Client: The target is triosephosphate isomerase: MKKVKKLVVGNWKMNPVSLEEARKIVGTVKRNMKNIKRTEVVFCPPFVYLSPLSKAMKGSLSLGAQDANSETAGPFTGEVGHLQLPQFGVKYVIVGHSERRNMGETDEIVNKKVQSVTSLGMTAIVCVGESSRDANGEYLDFVKQQILKALKDVPKKSFENIVIAYEPIWAIGAKQAMTSLDLHEMSIFIKKVLKDSYSIASDGVRIIYGGSVDRVNASSLVKEGNVSGLLVGRQSLESKDFVEIINLVDAQ

The starting binder is: MTEENVKEIEKKLGDDEEQKELFRFFAALLLRLQRQVEEGKVSEEEGFKQLKGLVKIYKKFKVESEKFKETMYELFDKFALDVFGEEGVRRYR

Predicted complex (target, then binder):
């Protein structure tokens, strides 16, 4: 069995304000990819930057979208459809991000997005994560249900195009840092859910961690948390820091 | 409880790496909790409550191997005995 590449995803959210800065971030990262051997790097810029950045993606650099509508086309003012994305070289789509769930995105909507994205051969980065951790493990049941609902009726072959991004809402920001031990619990649990429900081997779906990732914690999160990569927010906009995170993951 | 105690108990699991990973995870949590109780950072009463919570968390993994279950309860028993005594073992079960 061949090892699956590590994955470092930069979720830019609604940044940067200028295309010039977006090009500088990509350019700096691209110039520093020569020694990267085992890691794929994905930029997920705002939709408006996908087209102008598409030609810069080579080798282990890929583009992702921050969302995709599951409808093929139609009267969906303001939306970007999944069918529109591949022509710009988009290979990944973030689905079910907590910020979108907070705006009303349901597990049913997430499921339709997963199915539409994977049906085109793009990889869905499916975000899951609990709002809090109780002492009795109810948070495990919550995450399990998010996974099962997101993946309902997804063909087994499409699981090669699924990445689970675990991003606990309680760990976003500075109030509580997630320890590598806390992450390890969830990585074991998610692998068990996938194995029990879908007969997926422990390395058959990549699990990545999303939260307060920086150059200090990146190596420990991947190694001790036993995940296949990271979903990086704010630090993905700081090109030198992002390069260091990529190097730390690749060295794992 | 000591890391050597944990290794002896772990040997009973054979070669199932997924079971070993899960066992080691719980062992690490129990060792951490033990240190917190011994250092006075967590009261004995709160430590006992946390032990019971860890048992409930373990049950969420729904591992159906009877040998694994016996090994896990041997681990929980050793922790309970060493931190809370024989009455602690009887009470958490």
């Amino acid at each position: 069995m061949k090892k699956v590449k590590k994955l470092v995803v930069g979720n830019w959210k609604m940044n940067p304000v200028s295309l010039e800065e977006a090009r500088k971030i990509v350019g700096t990262v691209k110039r520093n990819m020569k020694n990267i051997k085992r890691t794929e790097v994905v930029f997920c810029p705002p939709f408006v930057y996908l087209s102008p950045l598409s030609k810069a993606m080579k080798g282990s650099l890929s583009l992702g979208a921050q969302d995709a509508n599951s409808e093929t086309a139609g009267p969906f003012t303001g939306e970007v459809g999944h069918l529109q994305l591949p022509q710009f070289g988009v290979k990944y789509v973030i689905v079910g991000h907590s910020e979108r769930r907070n705006m009303g995105e349901t597990d049913e909507i997430v499921n339709k997005k997963v199915q539409s994205v994977t049906s085109l051969g793009m990889t869905a980065i499916v975000c899951v994560g609990e709002s809090s951790r109780d002492a009795n493990g109810e948070y495990l049941d919550f995450v399990k249900q998010q996974i099962l609902k997101a993946l309902k009726d997804v063909p087994k072959k499409s699981f090669e195009n699924i990445v689970i991004a675990y991003e606990p809402i309680w760990a976003i920001g500075a109030k509580q840092a997630m320890t590598s031990l806390d992450l390890h619990e969830m990585s074991i649990f998610i692998k068990k859910v996938l194995k029990d429900s879908y007969s997926i081997a422990s390395d058959g779906v990549r699990i990545i961690y999303g939260g307060s990732v920086d150059r200090v914690n990146a190596s420990s999160l991947v190694k001790e948390g036993n995940v296949s990569g990271l979903l990086v927010g704010r630090q993905s906009l700081e090109s030198k820091d992002f390069v260091e995170i990529i190097n730390l993951v690749d060295a794992q | 409880m000591t890391e050597e105690n944990v290794k002896e108990i772990e040997k009973k699991l054979g070669d199932d790496e997924e079971q070993k990973e899960l066992f080691r995870f719980f062992a690490a949590l129990l060792l951490r909790l033990q240190r917190q109780v011994e250092e006075g950072k967590v009261s004995e009463e709160e430590g006992f409550k946390q032990l019971k919570g860890l048992v409930k968390i373990y049950k969420k993994f729904k591992v159906e191997s009877e040998k694994f279950k016996e090994t896990m309860y041997e681990l929980f028993d050793k922790f309970a005995l060493d931190v809370f005594g024989e009455e602690g073992v009887r009470r958490y079960r």

Consultant: All the structures and binding outcomes here are a computer model's predictions, not measurements.

Client: What does K56L+K60R do to the binder?

Consultant: Predicted binding is stronger. L56 rests against target N136, as the lysine did. R60 keeps the salt bridge to target D141, reaches E138 and adds hydrogen bonds to the backbone of N136 and G137. Arginine's branched tip suits exposed backbone carbonyls, though neither swap is tested alone. This mutant becomes the parent sequence.

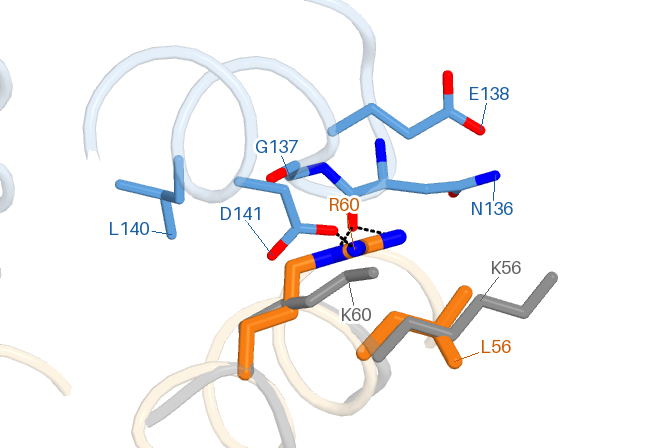
K60R and K56L beside target N136, G137 and D141, with old side chains gray, new ones orange and target residues blue. Dashes in these pictures mark polar contacts in a single prediction; some don't hold up in repeat predictions, and the text doesn't count them.

Client: How about F61E+K62D?

Consultant: Predicted affinity is far lower. Binder F61 lay against target I188 and F189, while binder K62 sat near the like charge of target K144. The mutant cannot be placed reliably, so its contacts are unknown. Putting a carboxylate on a hydrophobic patch probably costs more than relieving that repulsion could repay. The parent sequence stays.

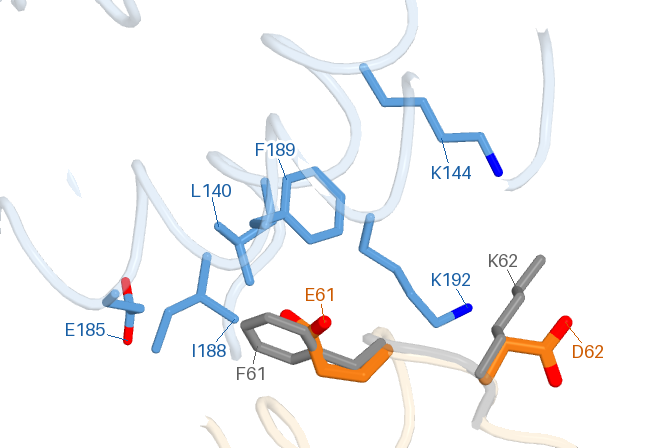
F61E and K62D laid onto the parent's pose, near target K144, I188 and F189.

Client: And L56K+I57R?

Consultant: The modelled interaction gets stronger. The restored K56 still touches target N136. Where I57 met only target G137, R57 also hydrogen-bonds to Y139 and forms a salt bridge with E185, despite the positive R133 nearby. Elsewhere, binder A28 meets target L181, and binder R32 pairs with target D182. Arginine's reach to polar partners plausibly explains the gain. Both swaps carry forward.

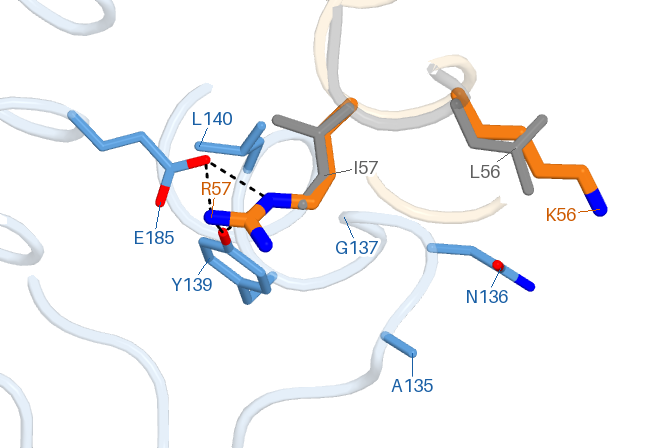
I57R and L56K with target N136, G137, Y139 and E185.

Client: What happens with K56Q+R57V?

Consultant: Predicted binding is weaker. Q56 stays against target N136, but the short V57 only grazes its surroundings, giving up the bonds to target Y139 and E185. The contacts of binder A28 and R32 disappear too. That points to position 57 as the likelier cause, and neither swap is kept.

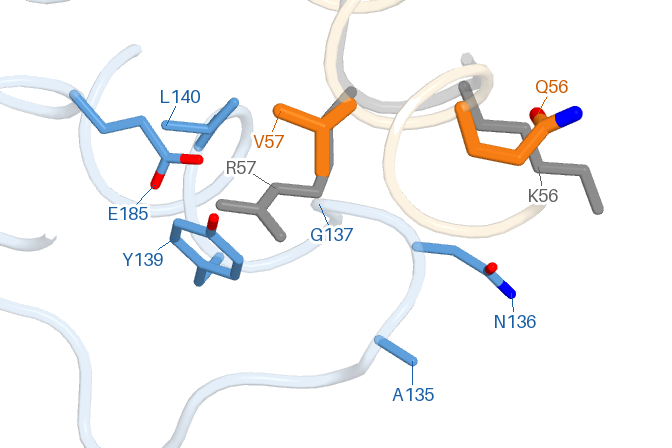
R57V and K56Q near target N136, Y139 and E185.

Client: What about F25V alone?

Consultant: Predicted affinity is much higher. F25 lay across target L181, H184, E185 and I188, and valine keeps all but L181. Meanwhile binder R32 gains a hydrogen bond to target T179, and binder R57 reaches target L140. The ring may have been too bulky, with valine letting the helices settle together. This is the new parent sequence.

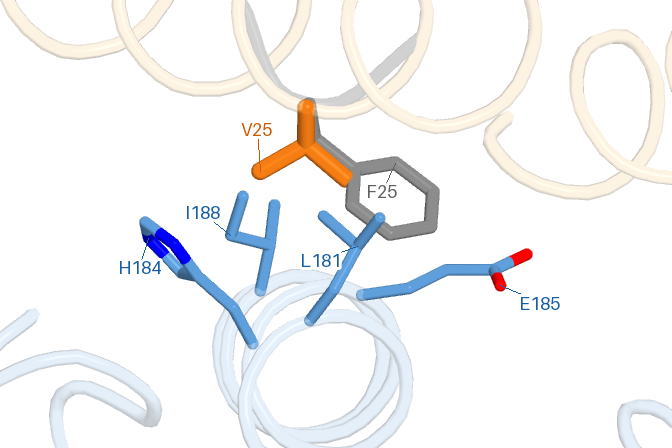
F25V facing target L181, H184, E185 and I188.

Client: How does L22R+R60T fare?

Consultant: The pair is predicted to be damaging, so it is dropped. R22 touches target I188 as leucine did, but brings positive charge close to target K192. T60 contacts target L140 and F189, losing arginine's backbone hydrogen bonds and salt bridge. Binder F61 also loses its backbone hydrogen bond to target K192. Either swap could be responsible.

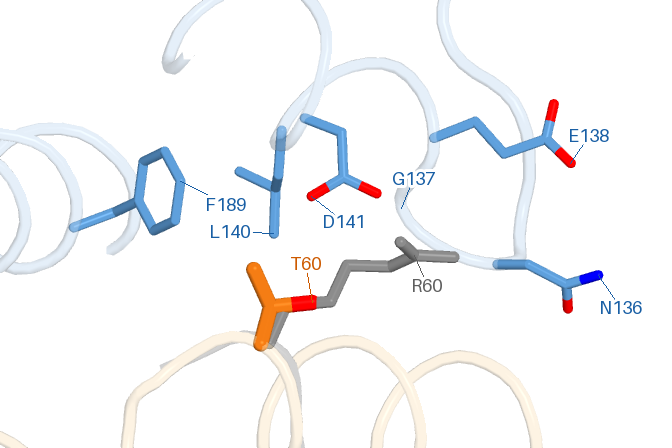
R60T among target G137, L140, D141 and F189.

Client: And A28G+R60K?

Consultant: Predicted binding is about the same. Glycine nearly loses alanine's contact with target L181. K60 keeps the salt bridge to target D141 without the backbone hydrogen bonds, suggesting those are dispensable in this background. The parent sequence is retained.

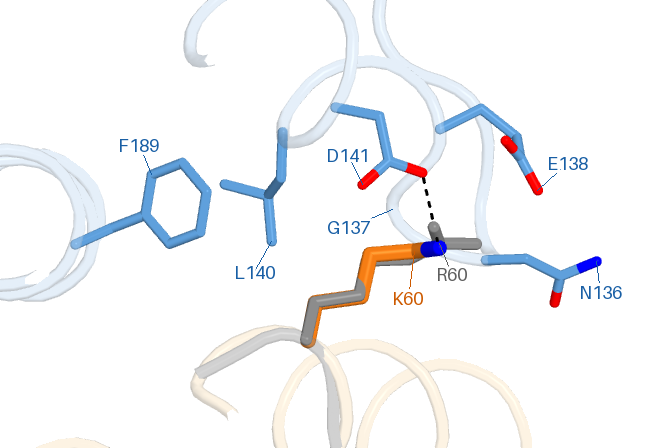
R60K beside target N136, G137 and D141.

Client: What comes of K56L+K62W?

Consultant: These swaps are predicted to be tolerated, with no gain to carry forward. Position 56 touches target N136 either way. W62 removes the like charge near target K144 and preserves the backbone hydrogen bond to target K192, so that repulsion seems to cost little.

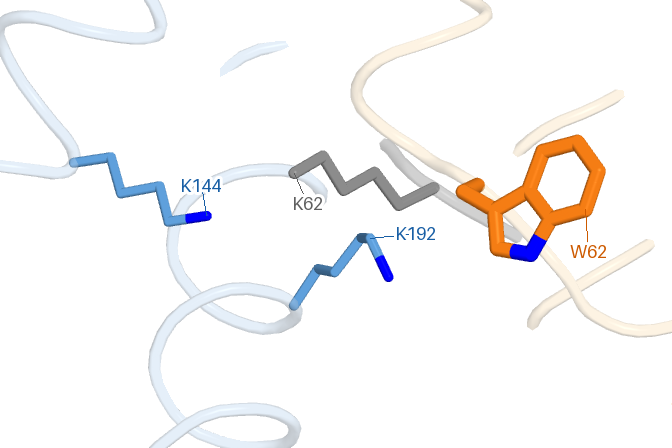
K62W with target K144 and K192.

Client: What does F61W+V63L do?

Consultant: The modelled interaction gets weaker. W61 keeps phenylalanine's contacts with target E185, I188 and F189 and adds side-chain contact with K192. L63 also leans on target K192, which valine hardly reached. However, binder R60 shifts, gaining a salt bridge to target E138 while losing L140 and its hydrogen bond to G137. The added bulk may disturb the neighbouring fit. Neither swap stays.

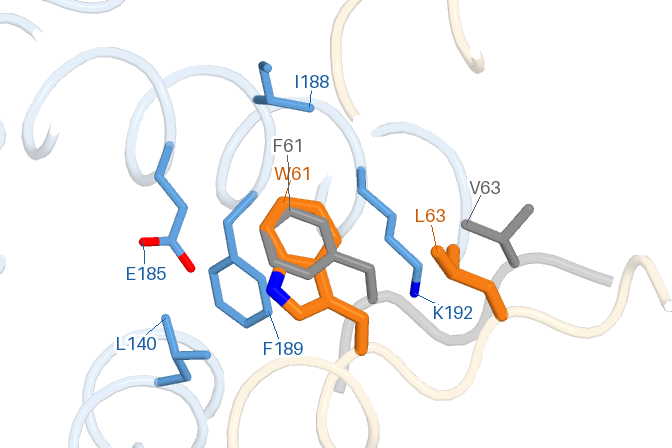
F61W and V63L against target I188, F189 and K192.

Client: How about L22I+F61I?

Consultant: Predicted affinity is essentially unchanged. I22 covers target I188 as leucine did. I61 gives up target E185 and F189 but rests on I188 and K192, keeping the backbone hydrogen bond. An aromatic ring therefore seems optional here if the side chain stays hydrophobic. The parent sequence stands.

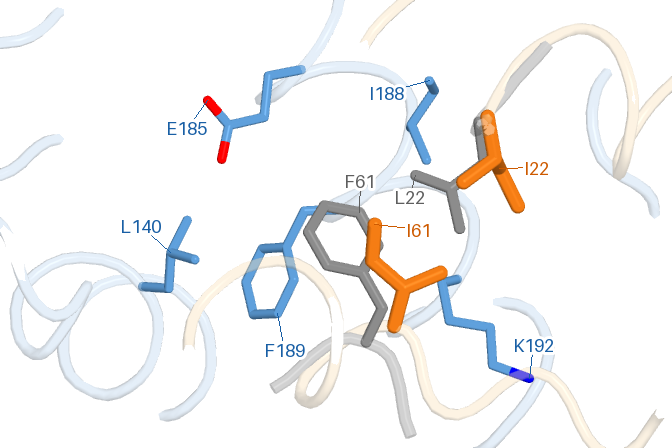
F61I and L22I near target I188, F189 and K192.

Client: And R32L+R57Y?

Consultant: Predicted binding is greatly reduced. Binder R32 bonded to target T179 and D182, and binder R57 to target Y139 and E185. No dependable arrangement emerges for the mutant, which is set aside. Neither replacement is charged, so losing the salt bridges to this acidic stretch is a reasonable explanation, though each swap's share is unknown.

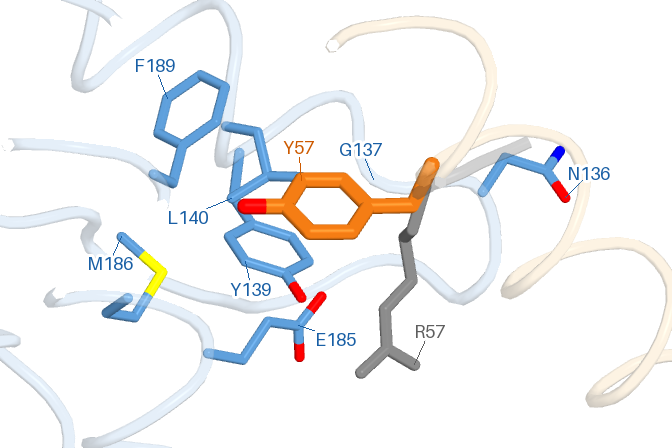
R57Y laid onto the parent's pose, beside target Y139, L140 and E185.

Client: What about A28V+F61W?

Consultant: The modelled interaction gets far weaker. V28 still touches target L181, and W61 adds a hydrogen bond to target E185. But binder L22 and V25 both come away from target I188, and binder R32 loses target T179. New salt bridges from binder R57 and R60 do not make up for it. The larger side chains may prop the interface apart, and both are discarded.

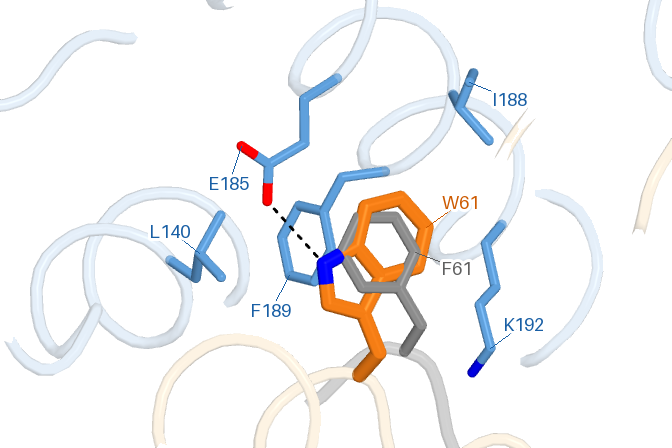
F61W with target E185, I188, F189 and K192.

Client: What does R60N do by itself?

Consultant: Predicted binding barely changes, so the parent sequence remains. Asparagine touches only target L140, without arginine's bonds to N136, G137 and D141. The contacts don't explain this result, which suggests that a well-connected residue can still be replaceable.

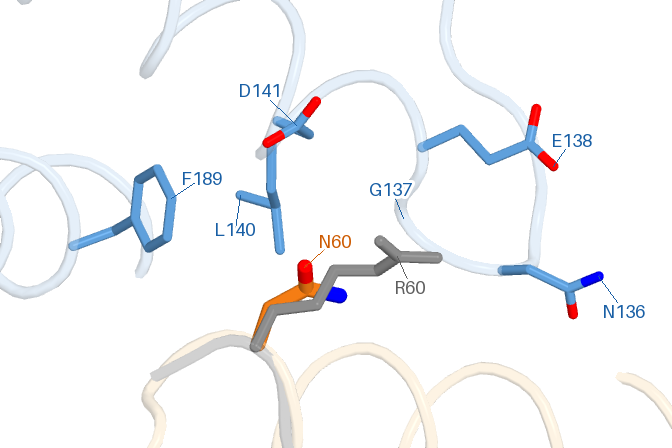
R60N near target N136, G137, L140 and D141.

Client: And R60K+K62G?

Consultant: Predicted affinity holds about level. K60 again trades away the backbone hydrogen bonds while pairing with target D141. G62 removes the charge near target K144 and only brushes K192, losing the hydrogen bond there. Neither position appears demanding, and the parent sequence stays.

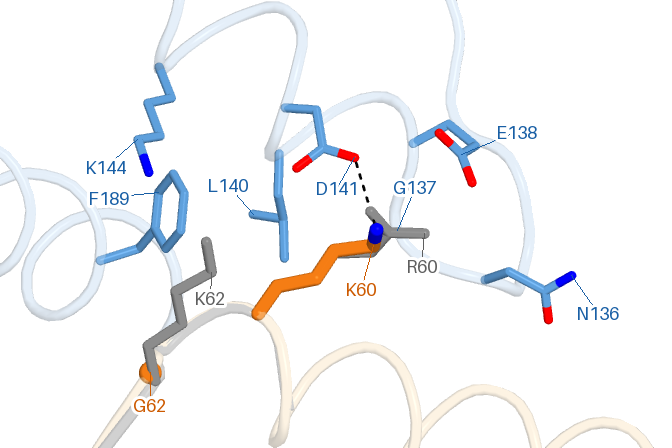
R60K and K62G beside target L140, D141 and K144.

Client: How does A28G+R60M compare?

Consultant: It is predicted to be tolerated, but no better, and is not kept. G28 again all but leaves target L181. Methionine lies along target G137, L140 and D141 without arginine's polar bonds, further suggesting that position 60 needs no charge.

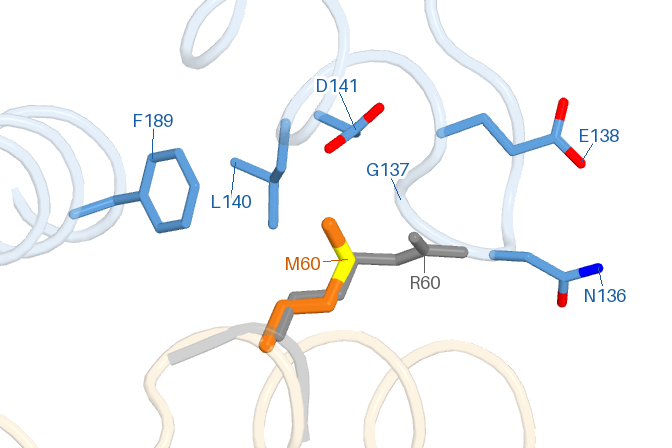
R60M along target G137, L140 and D141.

Client: What happens with E21Y+R32W?

Consultant: Predicted binding is much weaker. Binder E21 hydrogen-bonded to target H184 and N226, whereas tyrosine merely skims I188. W32 finds no stable partner in place of target T179, L181 and D182, although binder R57 picks up D182. Bulky rings seem poor substitutes for these polar contacts, but the two effects cannot be separated. Both swaps are rejected.

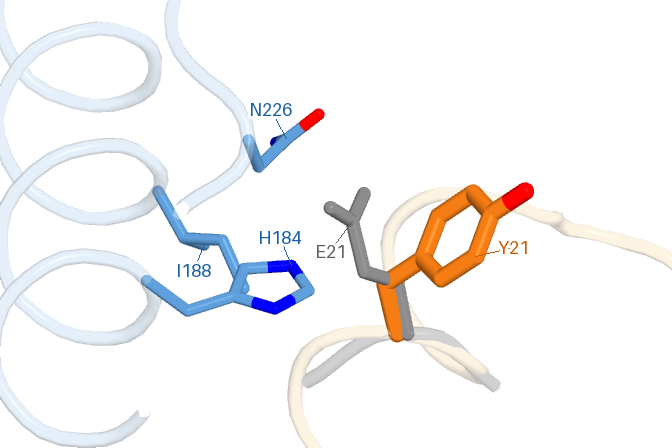
E21Y facing target H184, I188 and N226.

Client: Which sequence ranks best overall?

Consultant: The one carrying F25V+I57R+K60R, with far stronger predicted binding than the start and a confidently modelled interface: MTEENVKEIEKKLGDDEEQKELFRVFAALLLRLQRQVEEGKVSEEEGFKQLKGLVKRYKRFKVESEKFKETMYELFDKFALDVFGEEGVRRYR

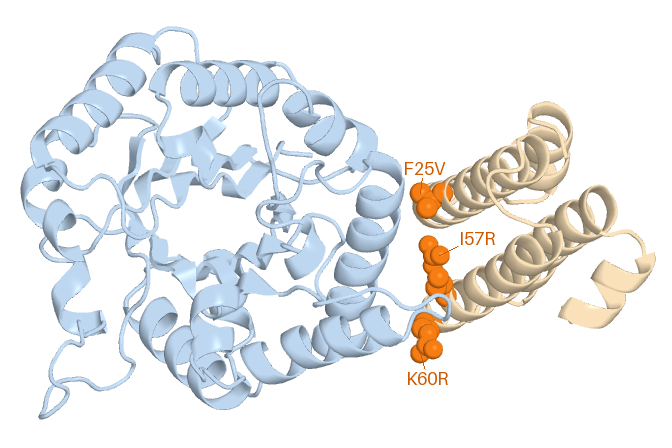
The whole final complex, with the target pale blue, the binder pale orange and the side chains changed by F25V, I57R and K60R as orange spheres.

Client: So what does this target want from a binder?

Consultant: The predictions favor modestly sized hydrophobic side chains around target I188: valine rather than phenylalanine at binder position 25, leucine or isoleucine at 22, and phenylalanine or isoleucine at 61. F25V is the only gain traced to a single swap.

Around that patch, they favor polar partners: binder R57 for target E185 and Y139, binder R32 for target D182 and T179, and binder E21 for target H184 and N226, although this evidence comes from paired swaps. Binder E18 pairs with target K195 but is never varied. Binder positions 56, 60 and 62 accept several kinds of side chain, and 28 accepts alanine or glycine.

The mutants with weaker predicted binding suggest what to avoid in the binder: charge at 22 or 61, tryptophan at 61 alongside added bulk at 28 or 63, and hydrophobic or aromatic replacements at 21, 32 and 57.